Client: One phenylalanine in this site sits on a target helix, within reach of two loops of my nanobody. The target is a YlbF family regulator from unclassified Sphingobacteriales, possibly just one domain of it.

Target sequence: MVLEEISELMEECNSKRQILKDYRESLQGSQKGLLKFASQNLPKDDLSDLEHFQNQFHIQLINIHDLRHDYKAYQQRLKVESQLHGGISDETLQKQKELQSQYDVLEDIIKGLNKNFAEFLQKPV

Starting nanobody: QVQLVESGGGLVQAGGSLRLACIASGRTIFLKTMAWFRQAPGKEREFVAAINLGSGITYYGESVKGRFTISRDNAKNTVYLQMNRLKPEDTAVYFCAAGLWYVFGTFAPSEFDFWGQGTQVTVSS

A model of the two together, with the target as the first chain:
Amino acid sequence: MVLEEISELMEECNSKRQILKDYRESLQGSQKGLLKFASQNLPKDDLSDLEHFQNQFHIQLINIHDLRHDYKAYQQRLKVESQLHGGISDETLQKQKELQSQYDVLEDIIKGLNKNFAEFLQKPV
Amino acid sequence: QVQLVESGGGLVQAGGSLRLACIASGRTIFLKTMAWFRQAPGKEREFVAAINLGSGITYYGESVKGRFTISRDNAKNTVYLQMNRLKPEDTAVYFCAAGLWYVFGTFAPSEFDFWGQGTQVTVSS
Repeated sequence: MVLEEISELMEECNSKRQILKDYRESLQGSQKGLLKFASQNLPKDDLSDLEHFQNQFHIQLINIHDLRHDYKAYQQRLKVESQLHGGISDETLQKQKELQSQYDVLEDIIKGLNKNFAEFLQKPV
Repeated sequence: QVQLVESGGGLVQAGGSLRLACIASGRTIFLKTMAWFRQAPGKEREFVAAINLGSGITYYGESVKGRFTISRDNAKNTVYLQMNRLKPEDTAVYFCAAGLWYVFGTFAPSEFDFWGQGTQVTVSS
């Protein structure tokens, strides 16, 4: 039972880190696309929007990096505590709840940014 | 603007095959994922297949795995759905969808930002 519970926590960490990696790759691709789009068109009302999205993509890439790092550190704590003590401390279990909260907030921000960007790409004028 | 246009639907007997195509046009450089969904009368849209436009990694719904193949032609901004060994339960309107993000593990319609008008596929028994 304890071993199965630790395995589920490790799998959750791997899943969250992979989803964050996919968000990172998507944001990085959008940054590159914006640079190509800007280099091909003369600036107009879109310049302010382009700078906004580039800044937002940059900010969220930092947040993704930091959260992925925190999940990796948590995963290493799980492994060490499990192997050395045969159990997981309450502090480590509380850390999982904190990471889940941070993940949910970041995911909402990224999804909102995605919606705003999709609307920008669809507006004709 | 981003537009998606489906083609290739029609009437086919059970056991037969159809090949759907979805052509993307407009600001397509920002698209990360393209997918097929389907909706039978009285049912919610169901995920069929998806492809990551950068890596080429493909995903399938359980009901179509092994029978359907999604593929892409990046030069033509086109994604295909090869449907083999069709069953009457495959009867639905098939929709092309595209997203600005790579989506892992859950391919809910809300994760996709752009949609085509759909093409009818009818499989007679």

Consultant: That is the target's Phe117, numbering each chain sequentially rather than by an antibody scheme. The nanobody's Phe30 in CDR1 and Leu100 in CDR3 both rest against it. Every structure and verdict here is a computed estimate of the interface, untested by experiment. Each mutant is compared with the template, meaning the best design so far.

Client: What does W101L do in CDR3?

Consultant: It is predicted to be strongly beneficial, and becomes the template. Tryptophan lies against the target's Tyr23, Ser26, Leu27, Ile110 and Asn114, hydrogen bonding to Asn114. Leucine gives up that bond and Leu27 but keeps the rest, so a smaller side chain may fit more comfortably between these helices.

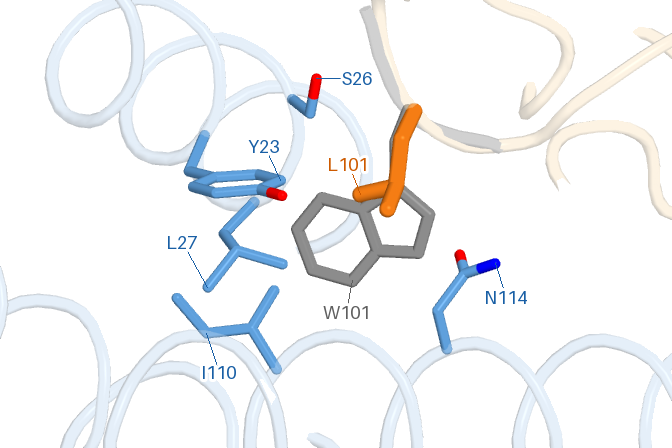
W101L beside target Tyr23, Ser26, Leu27, Ile110 and Asn114, with the old side chain gray, the new one orange and the target blue. Dashes in these pictures mark polar contacts in a single prediction; the discussion ignores those that don't recur across predictions.

Client: And L101I?

Consultant: This is predicted to destabilize the complex greatly. Isoleucine still meets the target's Tyr23, Ser26 and Asn114 but misses Ile110, and the binder's Asp113 loses its hydrogen bond to Asn114. Branching next to the backbone may be awkward here.

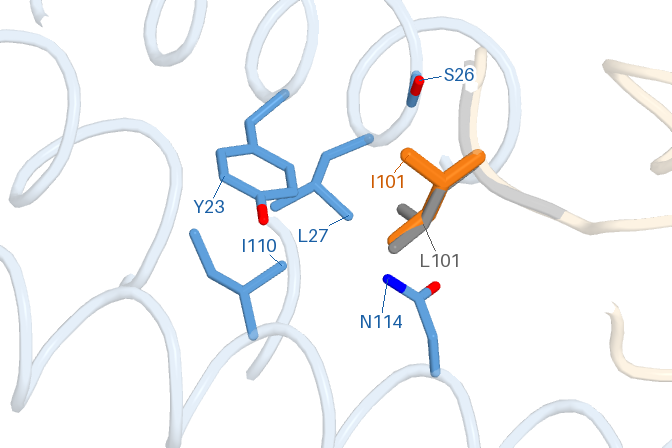
L101I with target Tyr23, Ser26, Ile110 and Asn114.

Client: What about F30V in CDR1?

Consultant: The mutation is predicted to be highly deleterious. Phenylalanine spans a largely nonpolar patch formed by the target's Ser30, Gly33, Leu34, Phe37, Phe117 and Leu121, whereas valine reaches only Phe37. The binder's Arg27, Ile29 and Lys32 also lose contacts, suggesting that the ring steadies the whole loop.

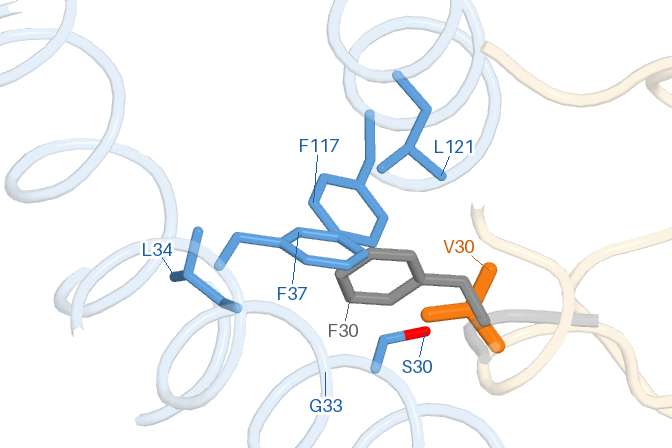
F30V with target Leu34, Phe37, Phe117 and Leu121.

Client: How does L101S fare?

Consultant: It is predicted to be roughly neutral, so leucine stays. Serine only grazes the target's Tyr23, Ser26 and Asn114. The binder's Asp113 loses its hydrogen bond, and its Glu111 loses a salt bridge to target Lys111. However, binder Val103 settles against Ile19, Asp22 and Tyr23, which may compensate.

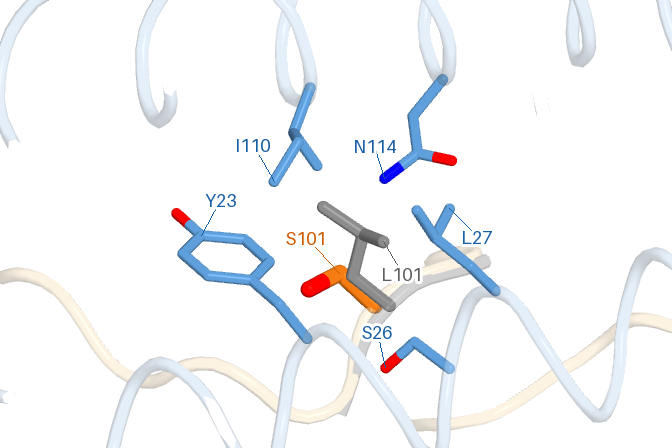
L101S with target Tyr23, Ser26 and Asn114.

Client: And F114E in CDR3?

Consultant: It is predicted to destabilize the complex severely, leaving no reliable binding arrangement. The binder's Phe114 covers target Ala118 and Gln122. A charged glutamate is probably a poor cover for alanine's methyl group.

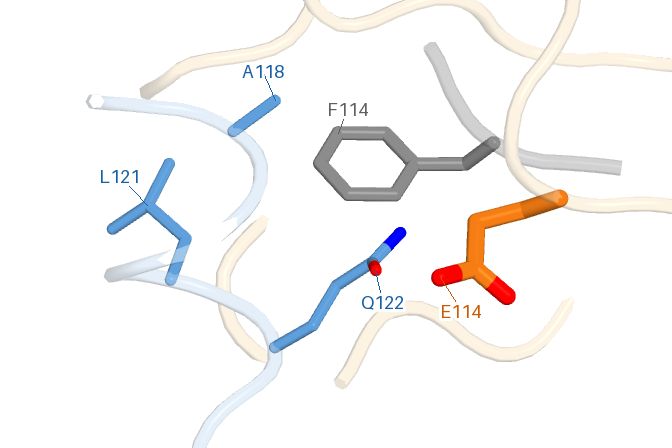
F114E with target Ala118, Leu121 and Gln122.

Client: What happens with F30D?

Consultant: A strongly deleterious effect is predicted, and the nanobody cannot be placed with confidence. Aspartate is much shorter than the ring, and burying its charge by the target's Leu34, Phe117 and Leu121 would probably be costly.

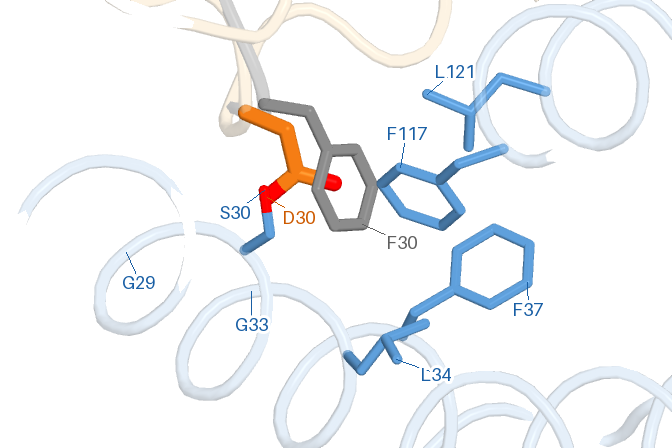
F30D overlaid on the template's pose, with target Leu34, Phe37, Phe117 and Leu121.

Client: Suppose F30A is paired with Y102F?

Consultant: Together they are predicted to be very deleterious, with no dependable docking. Alanine removes the ring facing target Phe117. Binder Tyr102, which packs against target Glu25 and Ser26 and bonds to Ser26 through its backbone, loses only its hydroxyl. I suspect the alanine, given the valine result, but the effects are not separated.

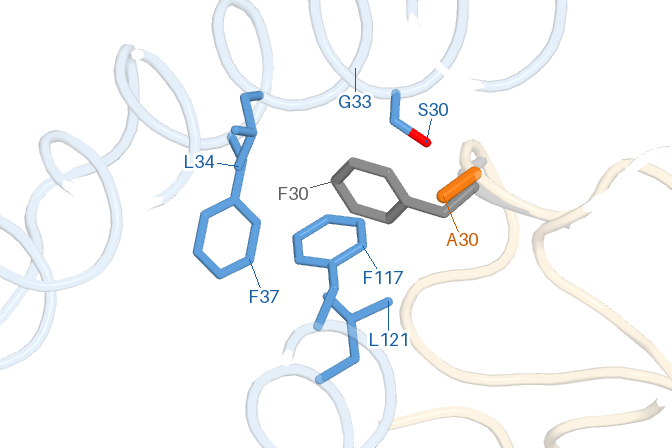
F30A from this pair, overlaid on the template's pose, with target Leu34, Phe117 and Leu121.

Client: What of L101W with Y102H?

Consultant: The pair is predicted to destabilize the complex markedly, and its placement is uncertain. Tryptophan restores the less favored starting residue by target Tyr23, while histidine offers a smaller, more polar ring to Glu25 and Ser26. Histidine's own share is unknown.

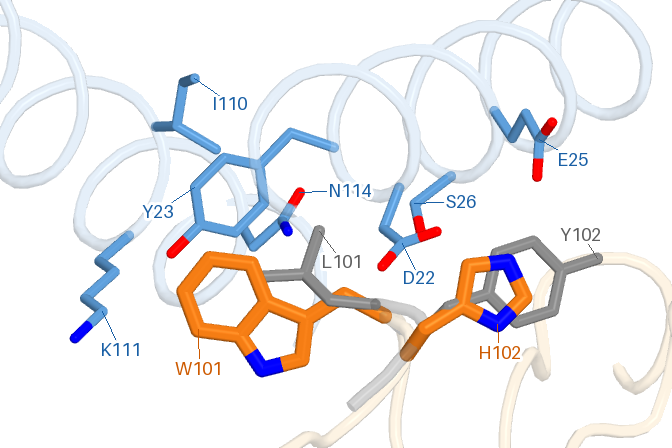
L101W and Y102H with target Tyr23, Glu25, Ser26 and Asn114.

Client: How about F30L?

Consultant: It is predicted to be strongly deleterious. The nanobody docks differently, with leucine against the target's Asp22, Glu25 and Ser26, away from the patch around Phe117. Being hydrophobic is apparently not enough without the ring's size and flat shape.

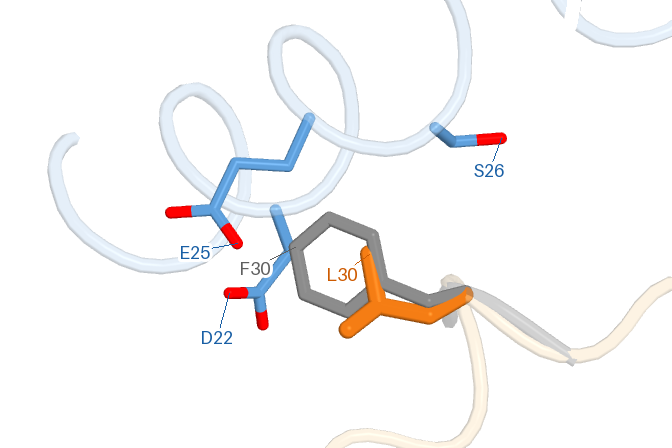
F30L with target Asp22, Glu25 and Ser26, the template overlaid on the mutant's pose.

Client: And L101F together with F114E?

Consultant: This mutant is predicted to be heavily destabilizing, with no trustworthy pose. It puts a ring where leucine meets target Tyr23 and Ile110, and a charge by Ala118. F114E alone has the same effect, so we learn little about phenylalanine at 101.

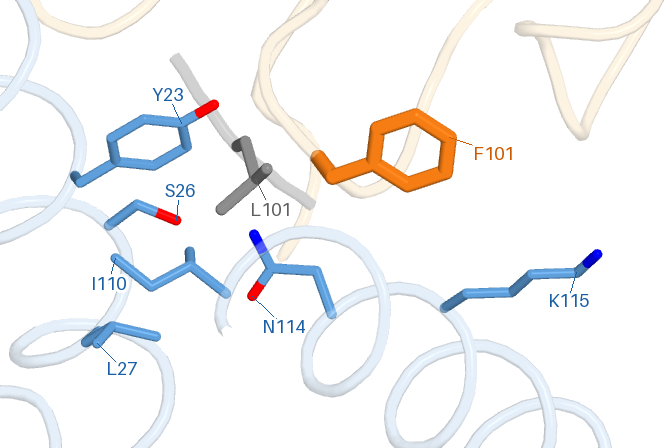
L101F from this pair, with target Tyr23, Ser26, Ile110 and Asn114.

Client: What does K32N do in CDR1?

Consultant: It is predicted to destabilize the complex substantially. Lysine runs along the target's Ser26 and Gly29 and hydrogen bonds to Ser30. Asparagine keeps only Ser26, a contact that binder Leu101 now loses. Although polar, asparagine seems too short to replace lysine.

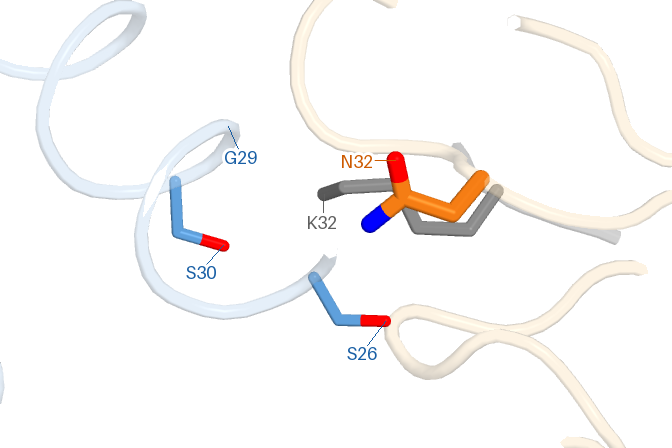
K32N with target Ser26, Gly29 and Ser30.

Client: And K32S combined with F114N?

Consultant: The combination is predicted to be severely deleterious, and no convincing complex emerges. Serine probably cannot match lysine's reach to target Ser30, and asparagine takes the aromatic cover off Ala118 and Gln122. Either could be responsible.

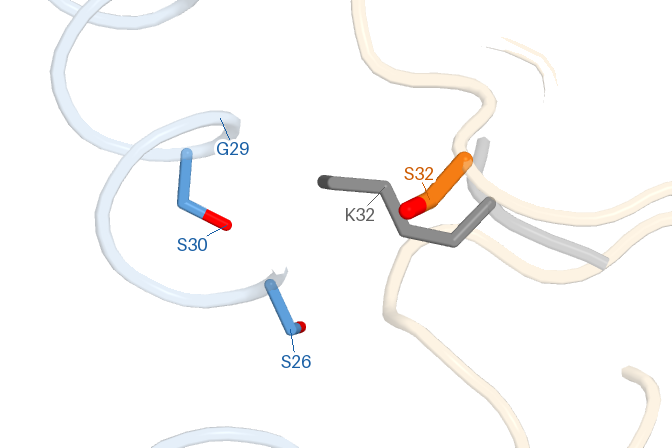
K32S from this pair, with target Ser26, Gly29 and Ser30.

Client: What about R27G with D113A?

Consultant: They are predicted to stabilize the complex, and both enter the template. In CDR1, arginine packs against target Phe37 and Leu121 and bonds to the backbone of Phe120 and Leu121; glycine makes no lasting contact. In CDR3, alanine drops aspartate's bond to Asn114 and merely brushes Ala118.

Elsewhere in the binder, Val103 gains target Ile19 and Asp22, Gln1 shifts its hydrogen bond from the backbone of Leu121 to that of Gln122, and the Glu111 salt bridge goes. These contacts do not clearly explain the gain, and neither mutation can be credited alone.

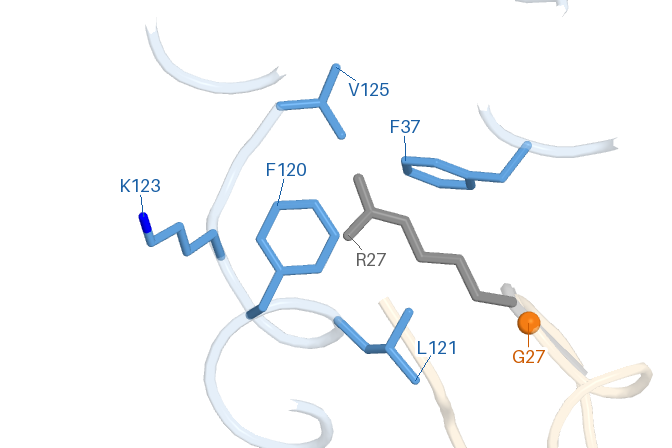
R27G from this pair, with target Phe37, Phe120 and Leu121.

Client: How do L100F and F114P fare in CDR3?

Consultant: They are predicted to be highly deleterious, leaving the docking unresolved. Leu100 nestles among the target's Asn114, Phe117, Ala118 and Leu121, where a ring might crowd. Proline removes the ring over Ala118 and Gln122 and may distort the loop. The blame cannot be divided.

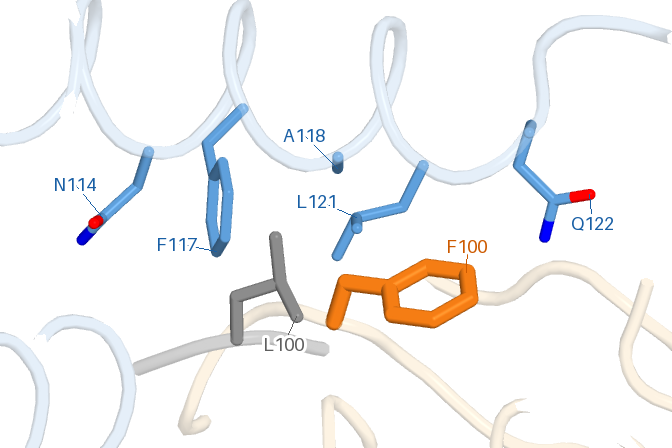
L100F from this pair, with target Asn114, Phe117, Ala118 and Leu121.

Client: And F30W with Y102W?

Consultant: A large destabilization is predicted. Trp30 touches the same target residues as phenylalanine, while Trp102 trades Glu25 and Ser26, including the backbone bond, for Asp22. The binder regains its Glu111 salt bridge, but its Ile29 loses Gly33 and its Val103 loses Asp22. The larger rings may displace their neighbors, though which matters more is unclear.

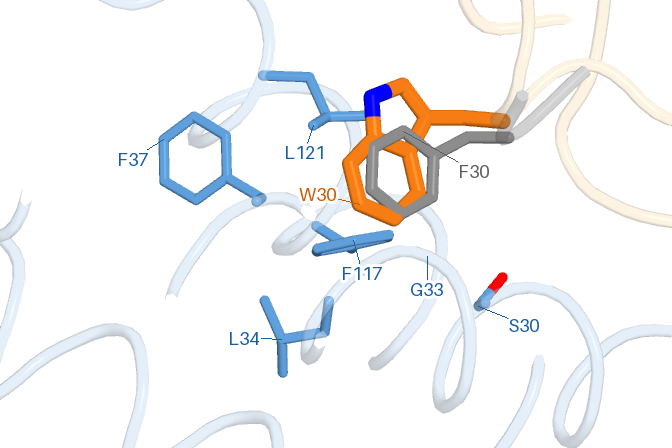
F30W from this pair, with target Leu34, Phe37, Phe117 and Leu121.

Client: What happens with F30Y plus L100I?

Consultant: The mutant is predicted to be strongly deleterious and has no settled position on the target. Both original side chains meet target Phe117 and Leu121. An added hydroxyl, a moved branch or both may spoil a close fit there.

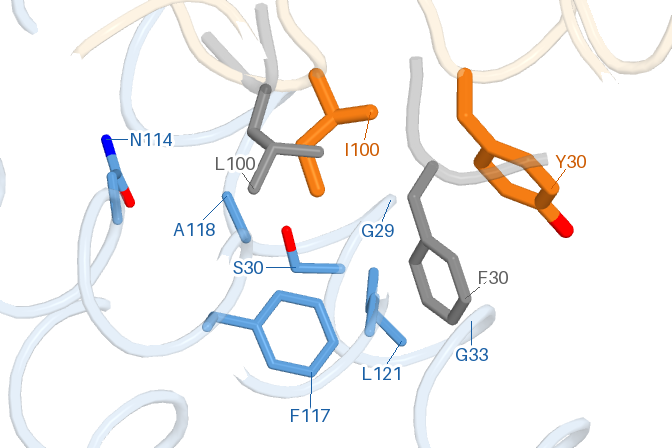
F30Y and L100I with target Gly33, Phe117, Ala118 and Leu121.

Client: And L101W with Y102F?

Consultant: This is predicted to destabilize the complex considerably. In the current template, leucine touches target Tyr23 and Asn114, and tryptophan adds Ile110 and Lys111. Phe102 keeps the backbone bond to Ser26 but loses tyrosine's packing on Glu25 and Ser26, and binder Val103 leaves Asp22. Tryptophan's extra contacts bring no rescue, though the missing hydroxyl may also matter.

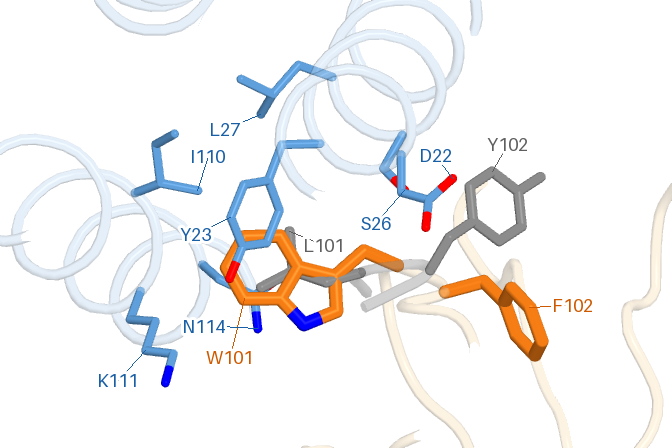
L101W and Y102F with target Tyr23, Ser26, Ile110, Lys111 and Asn114.

Client: What about L100R?

Consultant: It is predicted to be severely deleterious, with no credible docked structure. Arginine brings a long, charged side chain to leucine's place beside target Phe117, Ala118 and Leu121, where it is probably hard to accommodate.

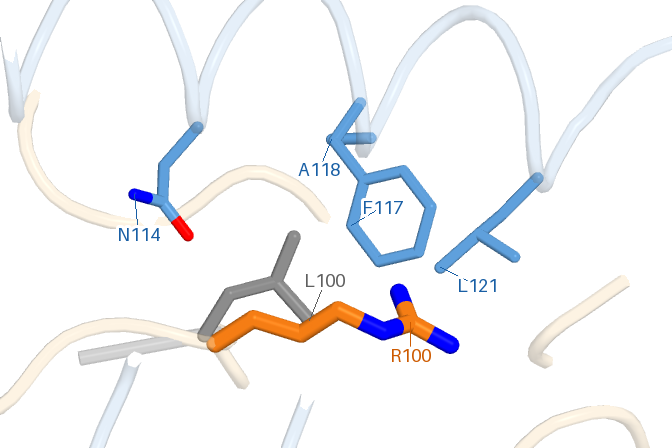
L100R overlaid on the template's pose, with target Asn114, Phe117, Ala118 and Leu121.

Client: Which design comes out best overall?

Consultant: The one carrying W101L, R27G and D113A. Its modelled interface is confident, and is predicted to be far better than the starting one.

Final sequence: QVQLVESGGGLVQAGGSLRLACIASGGTIFLKTMAWFRQAPGKEREFVAAINLGSGITYYGESVKGRFTISRDNAKNTVYLQMNRLKPEDTAVYFCAAGLLYVFGTFAPSEFAFWGQGTQVTVSS

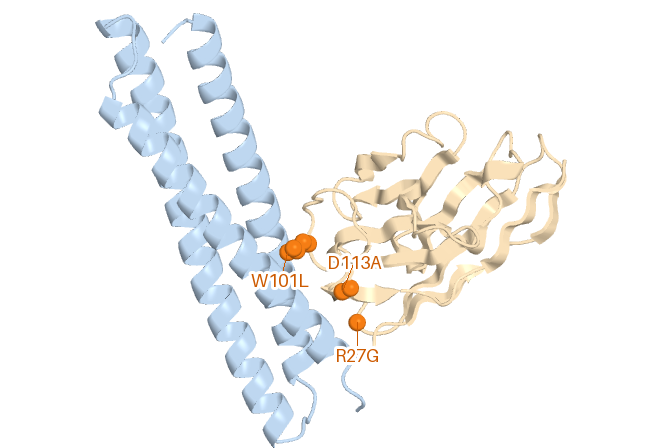
The final complex, with the target pale blue, the binder pale orange and the changed side chains as orange spheres.

Client: So what does this target want from a binder?

Consultant: The predictions favor nonpolar side chains around the target's Phe117, Ala118 and Leu121: phenylalanine at binder position 30, leucine at 100 and phenylalanine at 114. Along the target helix bearing Ser26, they favor a long lysine at 32, reaching Ser30, and leucine at 101, although serine does about as well there. Tyr102 is worth keeping, with the caveat that it is never changed alone, and Val103 adds packing on Ile19, Asp22 and Tyr23. Small residues at 27 and 113 are favored as a pair.

They argue against shrinking 30, shortening 32, placing tryptophan or isoleucine at 101, and introducing aspartate at 30, arginine at 100 or glutamate at 114. Fit appears to matter more than added bulk or extra hydrogen bonds.